Engineer: The target is the cytoplasmic chaperone TorD from Sphingomonas, possibly just one domain of it: MEQLSPTDALREAISRVGSQSAMGRLVGVTQAAVWGWLKLNKPLPAEHVLLVERETGIPKEVLRPDIYPDDSATPRASLEPAR

The starting antibody Fv has a heavy chain (HC) and a light chain (LC), each numbered sequentially: VH: QVQLQQSGAELVKPGASVKLSCKASGYTFTIYDIYWVKQRPGQGLEWIGEIDPNDGITNFNEKFKSKATLTVDKSSSTAYMQLSSLTSEDSAVYYCTRGDYGLYWGQGTLVTVSA VL: DIQMTQSPASLSVSVGETVTITCRASENIDNYLAWYQQKQGKSPQLLVYAADELEDGVPSRFSGSGSGTQYSLKINSLQSEDFGSYYCQHFKSAPYTFGGGTKLEIK

Modelled complex:
Amino acid sequence: MEQLSPTDALREAISRVGSQSAMGRLVGVTQAAVWGWLKLNKPLPAEHVLLVERETGIPKEVLRPDIYPDDSATPRASLEPAR
Amino acid sequence: QVQLQQSGAELVKPGASVKLSCKASGYTFTIYDIYWVKQRPGQGLEWIGEIDPNDGITNFNEKFKSKATLTVDKSSSTAYMQLSSLTSEDSAVYYCTRGDYGLYWGQGTLVTVSA
Amino acid sequence: DIQMTQSPASLSVSVGETVTITCRASENIDNYLAWYQQKQGKSPQLLVYAADELEDGVPSRFSGSGSGTQYSLKINSLQSEDFGSYYCQHFKSAPYTFGGGTKLEIK
Repeated sequence: MEQLSPTDALREAISRVGSQSAMGRLVGVTQAAVWGWLKLNKPLPAEHVLLVERETGIPKEVLRPDIYPDDSATPRASLEPAR
Repeated sequence: QVQLQQSGAELVKPGASVKLSCKASGYTFTIYDIYWVKQRPGQGLEWIGEIDPNDGITNFNEKFKSKATLTVDKSSSTAYMQLSSLTSEDSAVYYCTRGDYGLYWGQGTLVTVSA
Repeated sequence: DIQMTQSPASLSVSVGETVTITCRASENIDNYLAWYQQKQGKSPQLLVYAADELEDGVPSRFSGSGSGTQYSLKINSLQSEDFGSYYCQHFKSAPYTFGGGTKLEIK
């Protein structure tokens, strides 16, 4: 069972907000910037993680595990909607 | 296989309006902005404006804000630009392109405004 | 509005020469810049995105560089198919303006 990669988490976040432009408006960048992150297989930049977690429900530990490690040291199994 | 297919050339009189179309295929239409770009004969490129097909939000170069109206039809994956009150200064090729650094461009639509 | 100043406006060169085209932005654009090639009668084609990332399928003789307000496109060992017009465009904030263009002609 593989954990969702940070770039795949970013793709899921974009899907939840509706578009690359909508993500850009949320975090204060252009669509080109959002597109560039995906094209270069980059994760969501650190400064946007808490806002995107709040607005999408995707945990910060999934968006940026290198910054927000899970204290259990156990990888999360999947992305599931918060409810 | 991404394609932006633009409508055919237009010959119009001054003072008229024209509506240009840009049909997208090969990708999820709502994820990417559509930009519109003007190029007069032998001249450079001018950015007109953009529309997010997901929610219809637009931004314009102030130069074109009263000239151009941008819309989309999600069901046909088509973006539209209407140009109003045409003058000879509006004679140009008009391109649609995606907002991803202009990776994909339509083939252009020639508009000729002639008395 | 961010203004893009592109130079030179035209350039006459021979096959095999090295060419550098520059764009200066009126304010920092944080490498949000593309370079395009446009052949006569055709749509622009992306060469470089994010200032220095070569688009897939573009020959390696093309390269982009720069930061802040100063950006360059370099063409090493010019080929006959490289003649045409070149444009930069920034993607920092709307309006996403273009440079004035560079017409590259065969000598």

Analyst: All structures and binding changes here are computed predictions, unconfirmed by measurement.

Engineer: True or false: HC D55W would cost the binder some of its binding.

Analyst: False; it is predicted to gain binding. In CDR-H2, HC D55 forms a salt bridge with target R25, whereas tryptophan hydrogen-bonds to the backbone of target V17. HC D52 already pairs with that arginine, so the extra acid may be worth less than a new anchor. HC W55 joins the running best.

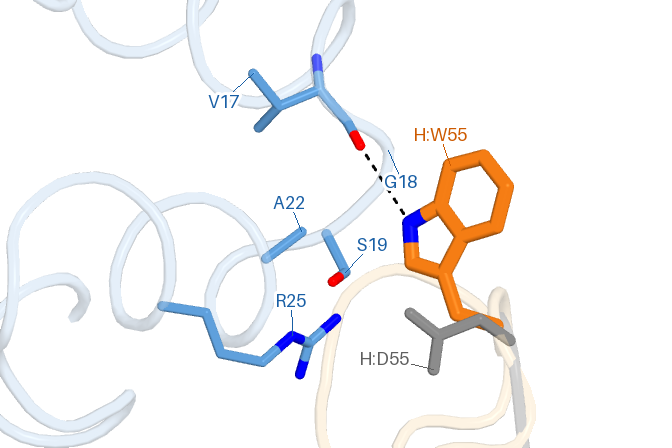
HC D55W near target V17 and R25, with the old side chain gray, the new one orange and target residues blue. In every panel, a dashed line is a polar contact in that particular model; a bond that most other predictions lack is treated as absent in the text.

Engineer: How does HC Y101N + LC S93A fare against the running best?

Analyst: It fares worse in the prediction. HC Y101, in CDR-H3, rests against target A32 and W35, but asparagine keeps only W35. LC 93, in CDR-L3, just grazes target T30 either way, and LC Y96 loses its contact with that threonine. Losing the ring is the likelier cause, though the mutations are not separated.

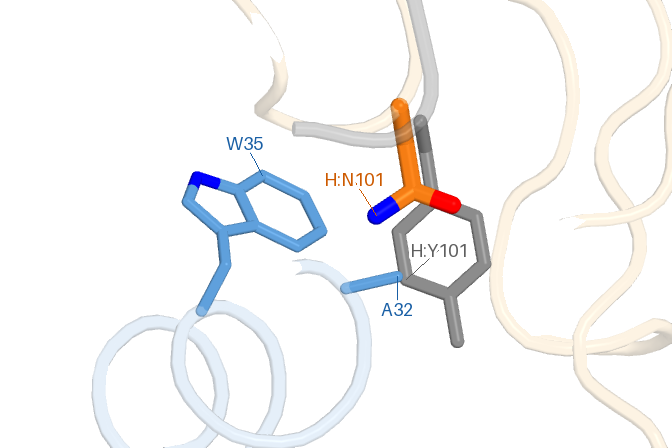
HC Y101N beside target A32 and W35.

Engineer: Would HC Y101M hurt the binder's grip?

Analyst: Yes, it is predicted to weaken binding. Methionine also reaches target W35 but misses A32, and the salt bridge from LC D56 to target K39 disappears. Being hydrophobic seems insufficient here; a broad, rigid ring probably fills the space better than a flexible chain.

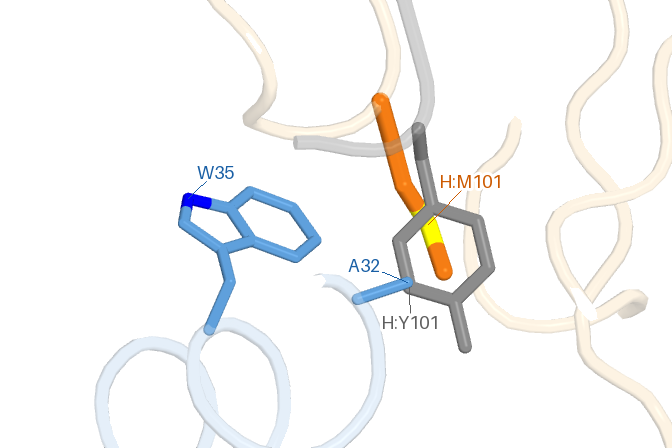
HC Y101M with target A32 and W35.

Engineer: Evaluate LC E53V + LC D56E: better binder, worse binder, or equivalent?

Analyst: A worse binder, as modelled. Both positions lie in CDR-L2. The shorter valine hardly reaches target L40, which LC E53 lies against. LC E56 keeps the aspartate's charge yet loses its salt bridge to target K39, so charge alone does not preserve a pairing. Either loss could be responsible.

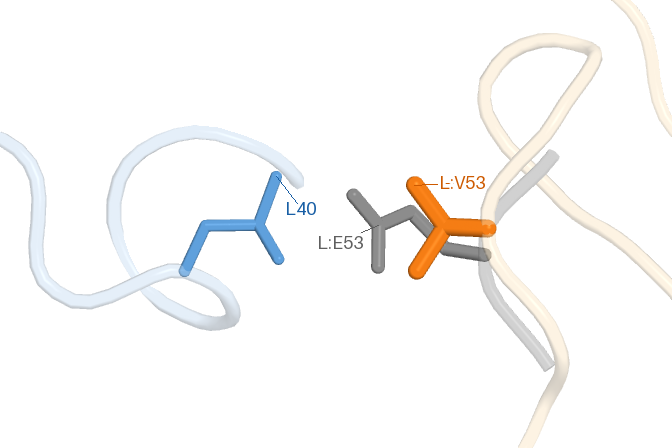
LC E53V next to target L40.

Engineer: What would you expect from HC D52R + LC E53R?

Analyst: Expect far weaker binding. HC D52, in CDR-H2, hydrogen-bonds to target S19, touches S21 and pairs with R25, while LC E53 contacts target L40. The variant cannot be placed reliably on the target, so its contacts are unknown. Repulsion between HC R52 and target R25 is plausible, but the LC mutation may contribute.

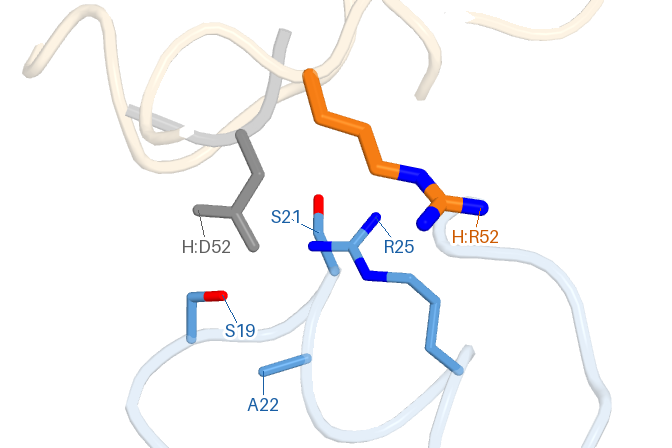
HC D52R with target S19, S21 and R25.

Engineer: True or false: HC Y101G would cost some binding.

Analyst: True, the predicted loss is large. Glycine gives up target A32 and only brushes W35. Neighboring HC G99 and D100 gain backbone hydrogen bonds to the target, but these apparently cannot replace the ring. Glycine may also loosen the loop.

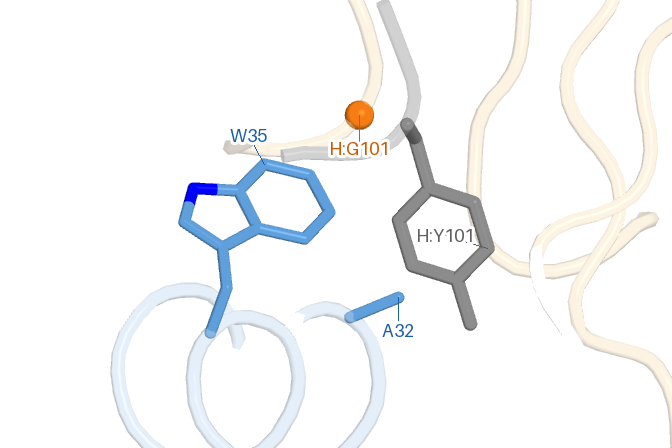
HC Y101G near target A32 and W35.

Engineer: How does HC D100N + LC S93N compare with the running best?

Analyst: It is predicted to fare worse. HC 100, in CDR-H3, lies against target W35 as either aspartate or asparagine, and LC 93 loses only a faint touch on target T30. These small contact changes do not explain the decline.

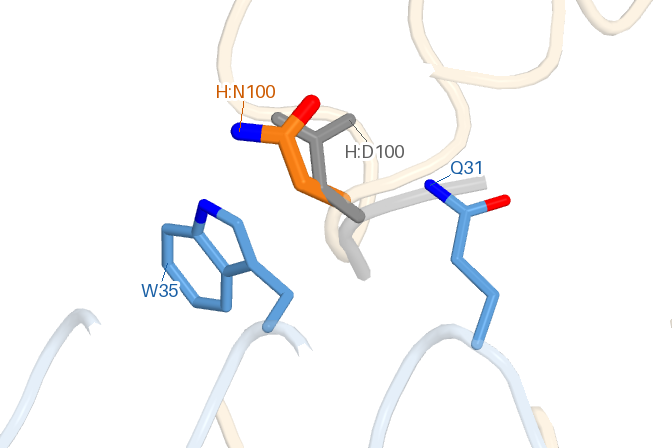
HC D100N beside target Q31 and W35.

Engineer: Would HC T30I + LC Y49N hurt the grip?

Analyst: Yes, modelled binding falls sharply. HC 30, in CDR-H1, skims target G18 and S19 before and after. The framework residue LC Y49 spans target W35 and K39, whereas asparagine retains only W35, and LC D56 loses its salt bridge to that lysine. The ring may steady the lysine's long side chain, though the pair leaves the blame uncertain.

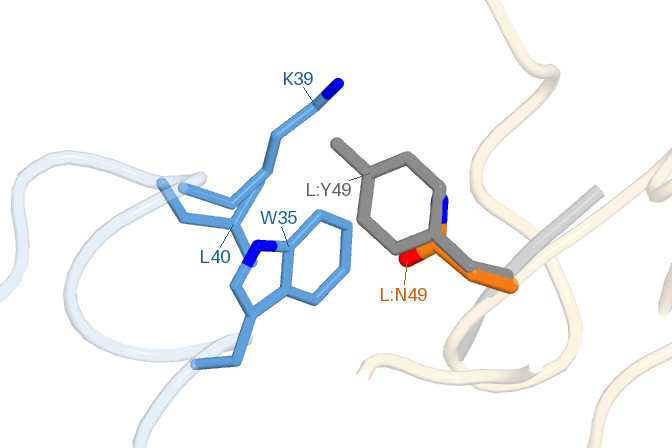
LC Y49N with target W35, K39 and L40.

Engineer: Evaluate HC N54S + HC D100A: better, worse, or equivalent?

Analyst: A better binder, by prediction. In CDR-H2, serine keeps the asparagine's contact with target G18 and adds a hydrogen bond to its backbone. HC A100 trades contact with target W35 for A32 and a backbone hydrogen bond to Q31. Smaller side chains may let these loops settle closer, although some contacts with target Q20, S21 and Q31 are lost elsewhere. Both mutations enter the running best.

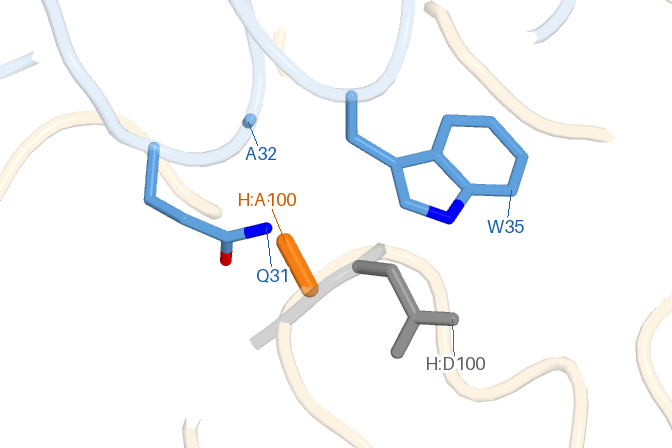
HC D100A among target Q31, A32 and W35.

Engineer: What would you expect from HC W55Y?

Analyst: Expect roughly unchanged binding. Tyrosine preserves the hydrogen bond to the backbone of target V17 and adds contact with A22, while HC I57 loses contact with target R25. Either aromatic hydrogen-bond donor seems to serve. The running best keeps tryptophan.

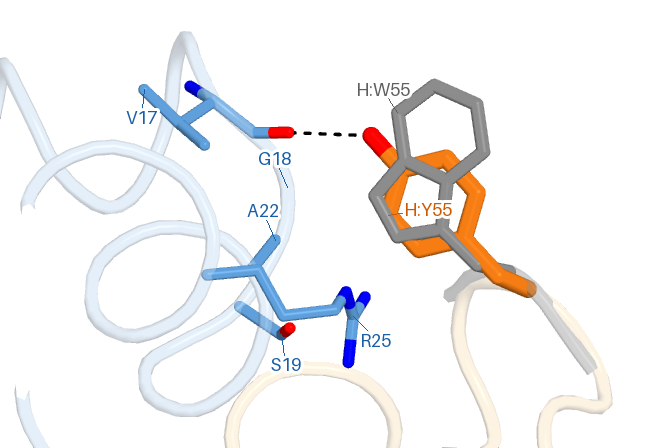
HC W55Y near target V17, A22 and R25.

Engineer: True or false: HC A100D would cost some binding.

Analyst: True, predicted binding drops. Aspartate returns to target W35, giving up A32 and the backbone hydrogen bond to Q31. This reversal shows that alanine helps in its own right with HC S54 present, perhaps because a small nonpolar group suits the spot better than a partly buried charge.

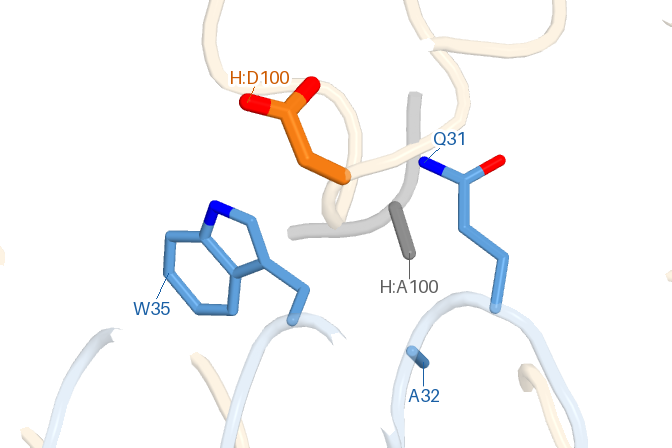
HC A100D with target Q31, A32 and W35.

Engineer: How does HC Y32P fare against the running best?

Analyst: It fares worse in the model. HC Y32, in CDR-H1, sits against target Q20 and W35, while proline makes only glancing contact with Q20 and Q31. HC T30 picks up target R11 and L38, and HC A100 loses its hydrogen bond to target Q31. Proline probably shifts the loop as well as removing the aromatic surface.

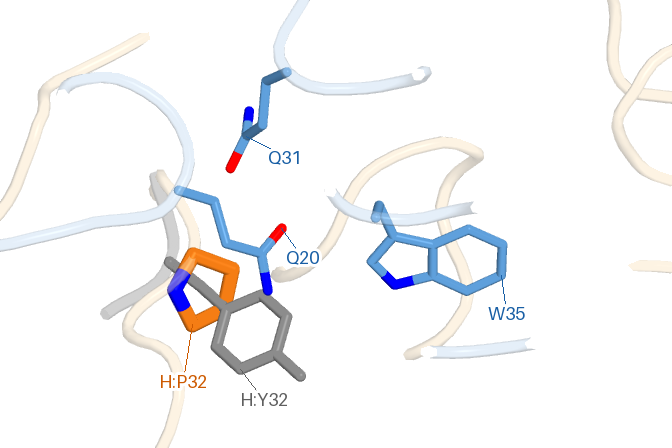
HC Y32P near target Q20, Q31 and W35.

Engineer: Would HC G99S hurt the grip?

Analyst: No, it is predicted to improve it. HC G99, in CDR-H3, scarcely meets target Q31, but serine hydrogen-bonds to it through both backbone and side chain. HC A100 gives up its own bond to that glutamine and gains contact with target W35. A small hydroxyl seems well matched to the glutamine, and HC S99 joins the running best.

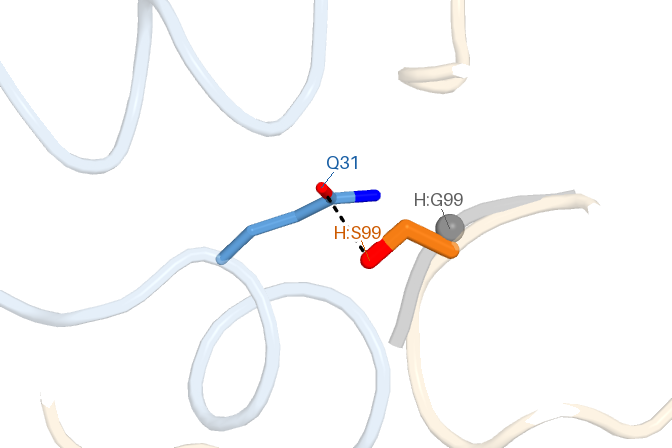
HC G99S beside target Q31.

Engineer: Evaluate HC D52V: better, worse, or equivalent?

Analyst: A worse binder, as computed. Valine touches target G18 but can supply neither the hydrogen bond to S19 nor the salt bridge to R25. HC S99 and LC F91 also lose backbone hydrogen bonds to target Q31 and T30, respectively. Despite new contacts from CDR-H1, this suggests the aspartate helps position the whole binder.

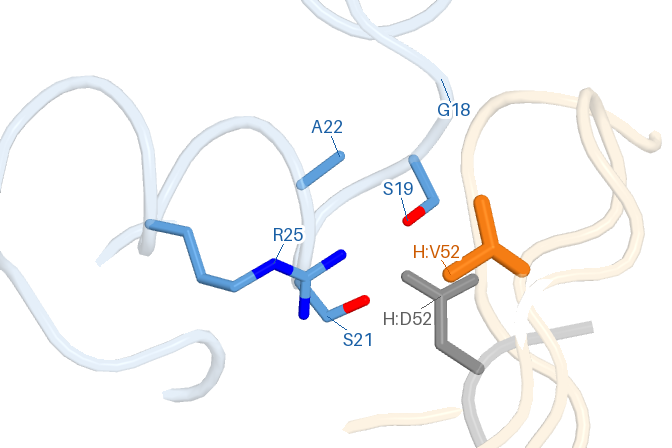
HC D52V with target G18, S19 and R25.

Engineer: What would you expect from LC D56Y?

Analyst: Expect about the same binding. In the current running best, LC D56 is only loosely in touch with target K39, and tyrosine finds no lasting contact. There is apparently little to lose here, and aspartate stays.

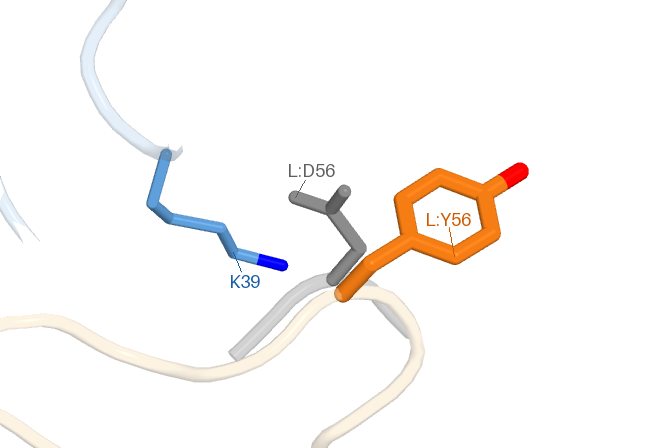
LC D56Y near target K39.

Engineer: True or false: LC Y32F would cost some binding.

Analyst: False; binding is retained in the prediction. This CDR-L1 position covers target T30, A32 and A33 with either ring, so the hydroxyl looks dispensable. The running best keeps tyrosine.

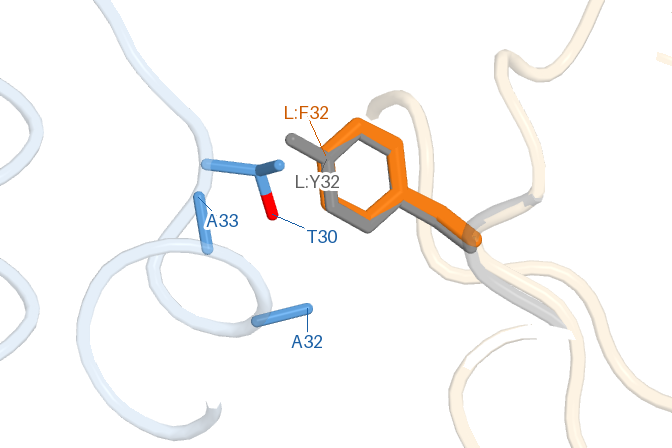
LC Y32F against target T30, A32 and A33.

Engineer: How does HC S54T compare with the running best?

Analyst: It is predicted to fare about equally. Threonine, like serine, contacts target G18 and hydrogen-bonds to its backbone. The extra methyl brings no evident gain or clash, and serine stays.

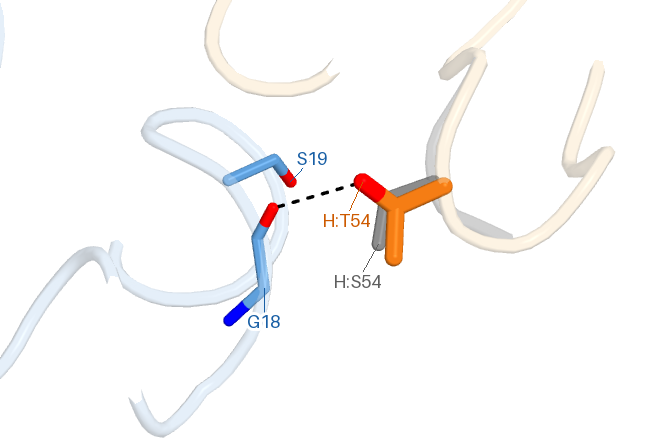
HC S54T beside target G18 and S19.

Engineer: Would LC E55V hurt the grip?

Analyst: No, predicted binding holds steady. LC E55, in CDR-L2, forms a salt bridge with target K39, while valine makes no stable contact. That bridge seems to add little, perhaps because water competes for the charges. The mutation is not carried forward.

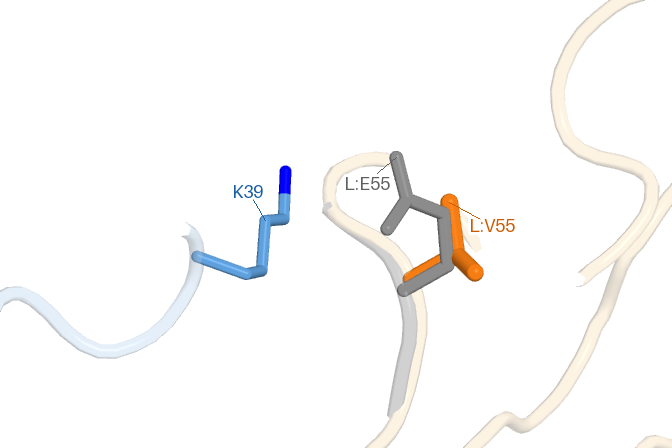
LC E55V near target K39.

Engineer: Which design is best overall?

Analyst: The one carrying HC N54S + HC D55W + HC G99S + HC D100A. It is predicted to bind far better than the start, with a confidently modelled interface.

Its sequence is: VH: QVQLQQSGAELVKPGASVKLSCKASGYTFTIYDIYWVKQRPGQGLEWIGEIDPSWGITNFNEKFKSKATLTVDKSSSTAYMQLSSLTSEDSAVYYCTRSAYGLYWGQGTLVTVSA VL: DIQMTQSPASLSVSVGETVTITCRASENIDNYLAWYQQKQGKSPQLLVYAADELEDGVPSRFSGSGSGTQYSLKINSLQSEDFGSYYCQHFKSAPYTFGGGTKLEIK

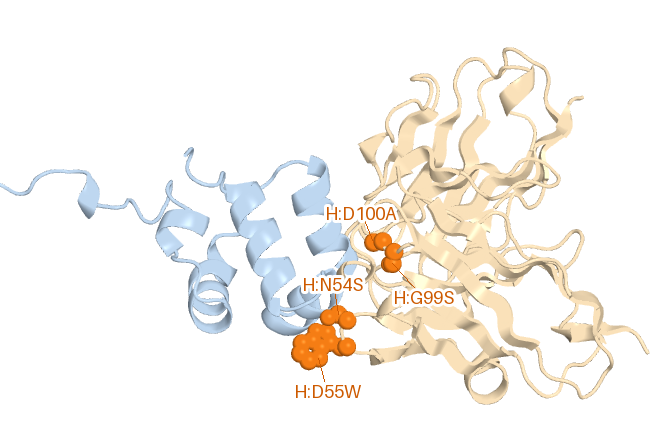
The final complex, with the target pale blue, the binder pale orange and side chains that differ from the start as orange spheres.

Engineer: What does this target want from a binder?

Analyst: Around target V17 to R25, the predictions favor polar anchors from CDR-H2. That means aspartate at HC 52 for target S19 and R25, and tryptophan or tyrosine at HC 55 for the backbone of target V17. Serine or threonine at HC 54 reaches the backbone of target G18, though its separate benefit is unproven.

Along the target helix bearing Q31, A32 and W35, they favor small residues beside aromatic rings: serine at HC 99, alanine at HC 100, and tyrosine at HC 101 and HC 32. Either tyrosine or phenylalanine serves at LC 32, and LC Y49 is probably worth keeping against target W35 and K39.

They disfavor removing the ring at HC 101, proline at HC 32, aspartate at HC 100 and giving up the acid at HC 52. The acids at LC 55 and LC 56 each look replaceable in the final design, so a salt bridge's predicted value depends on where it sits.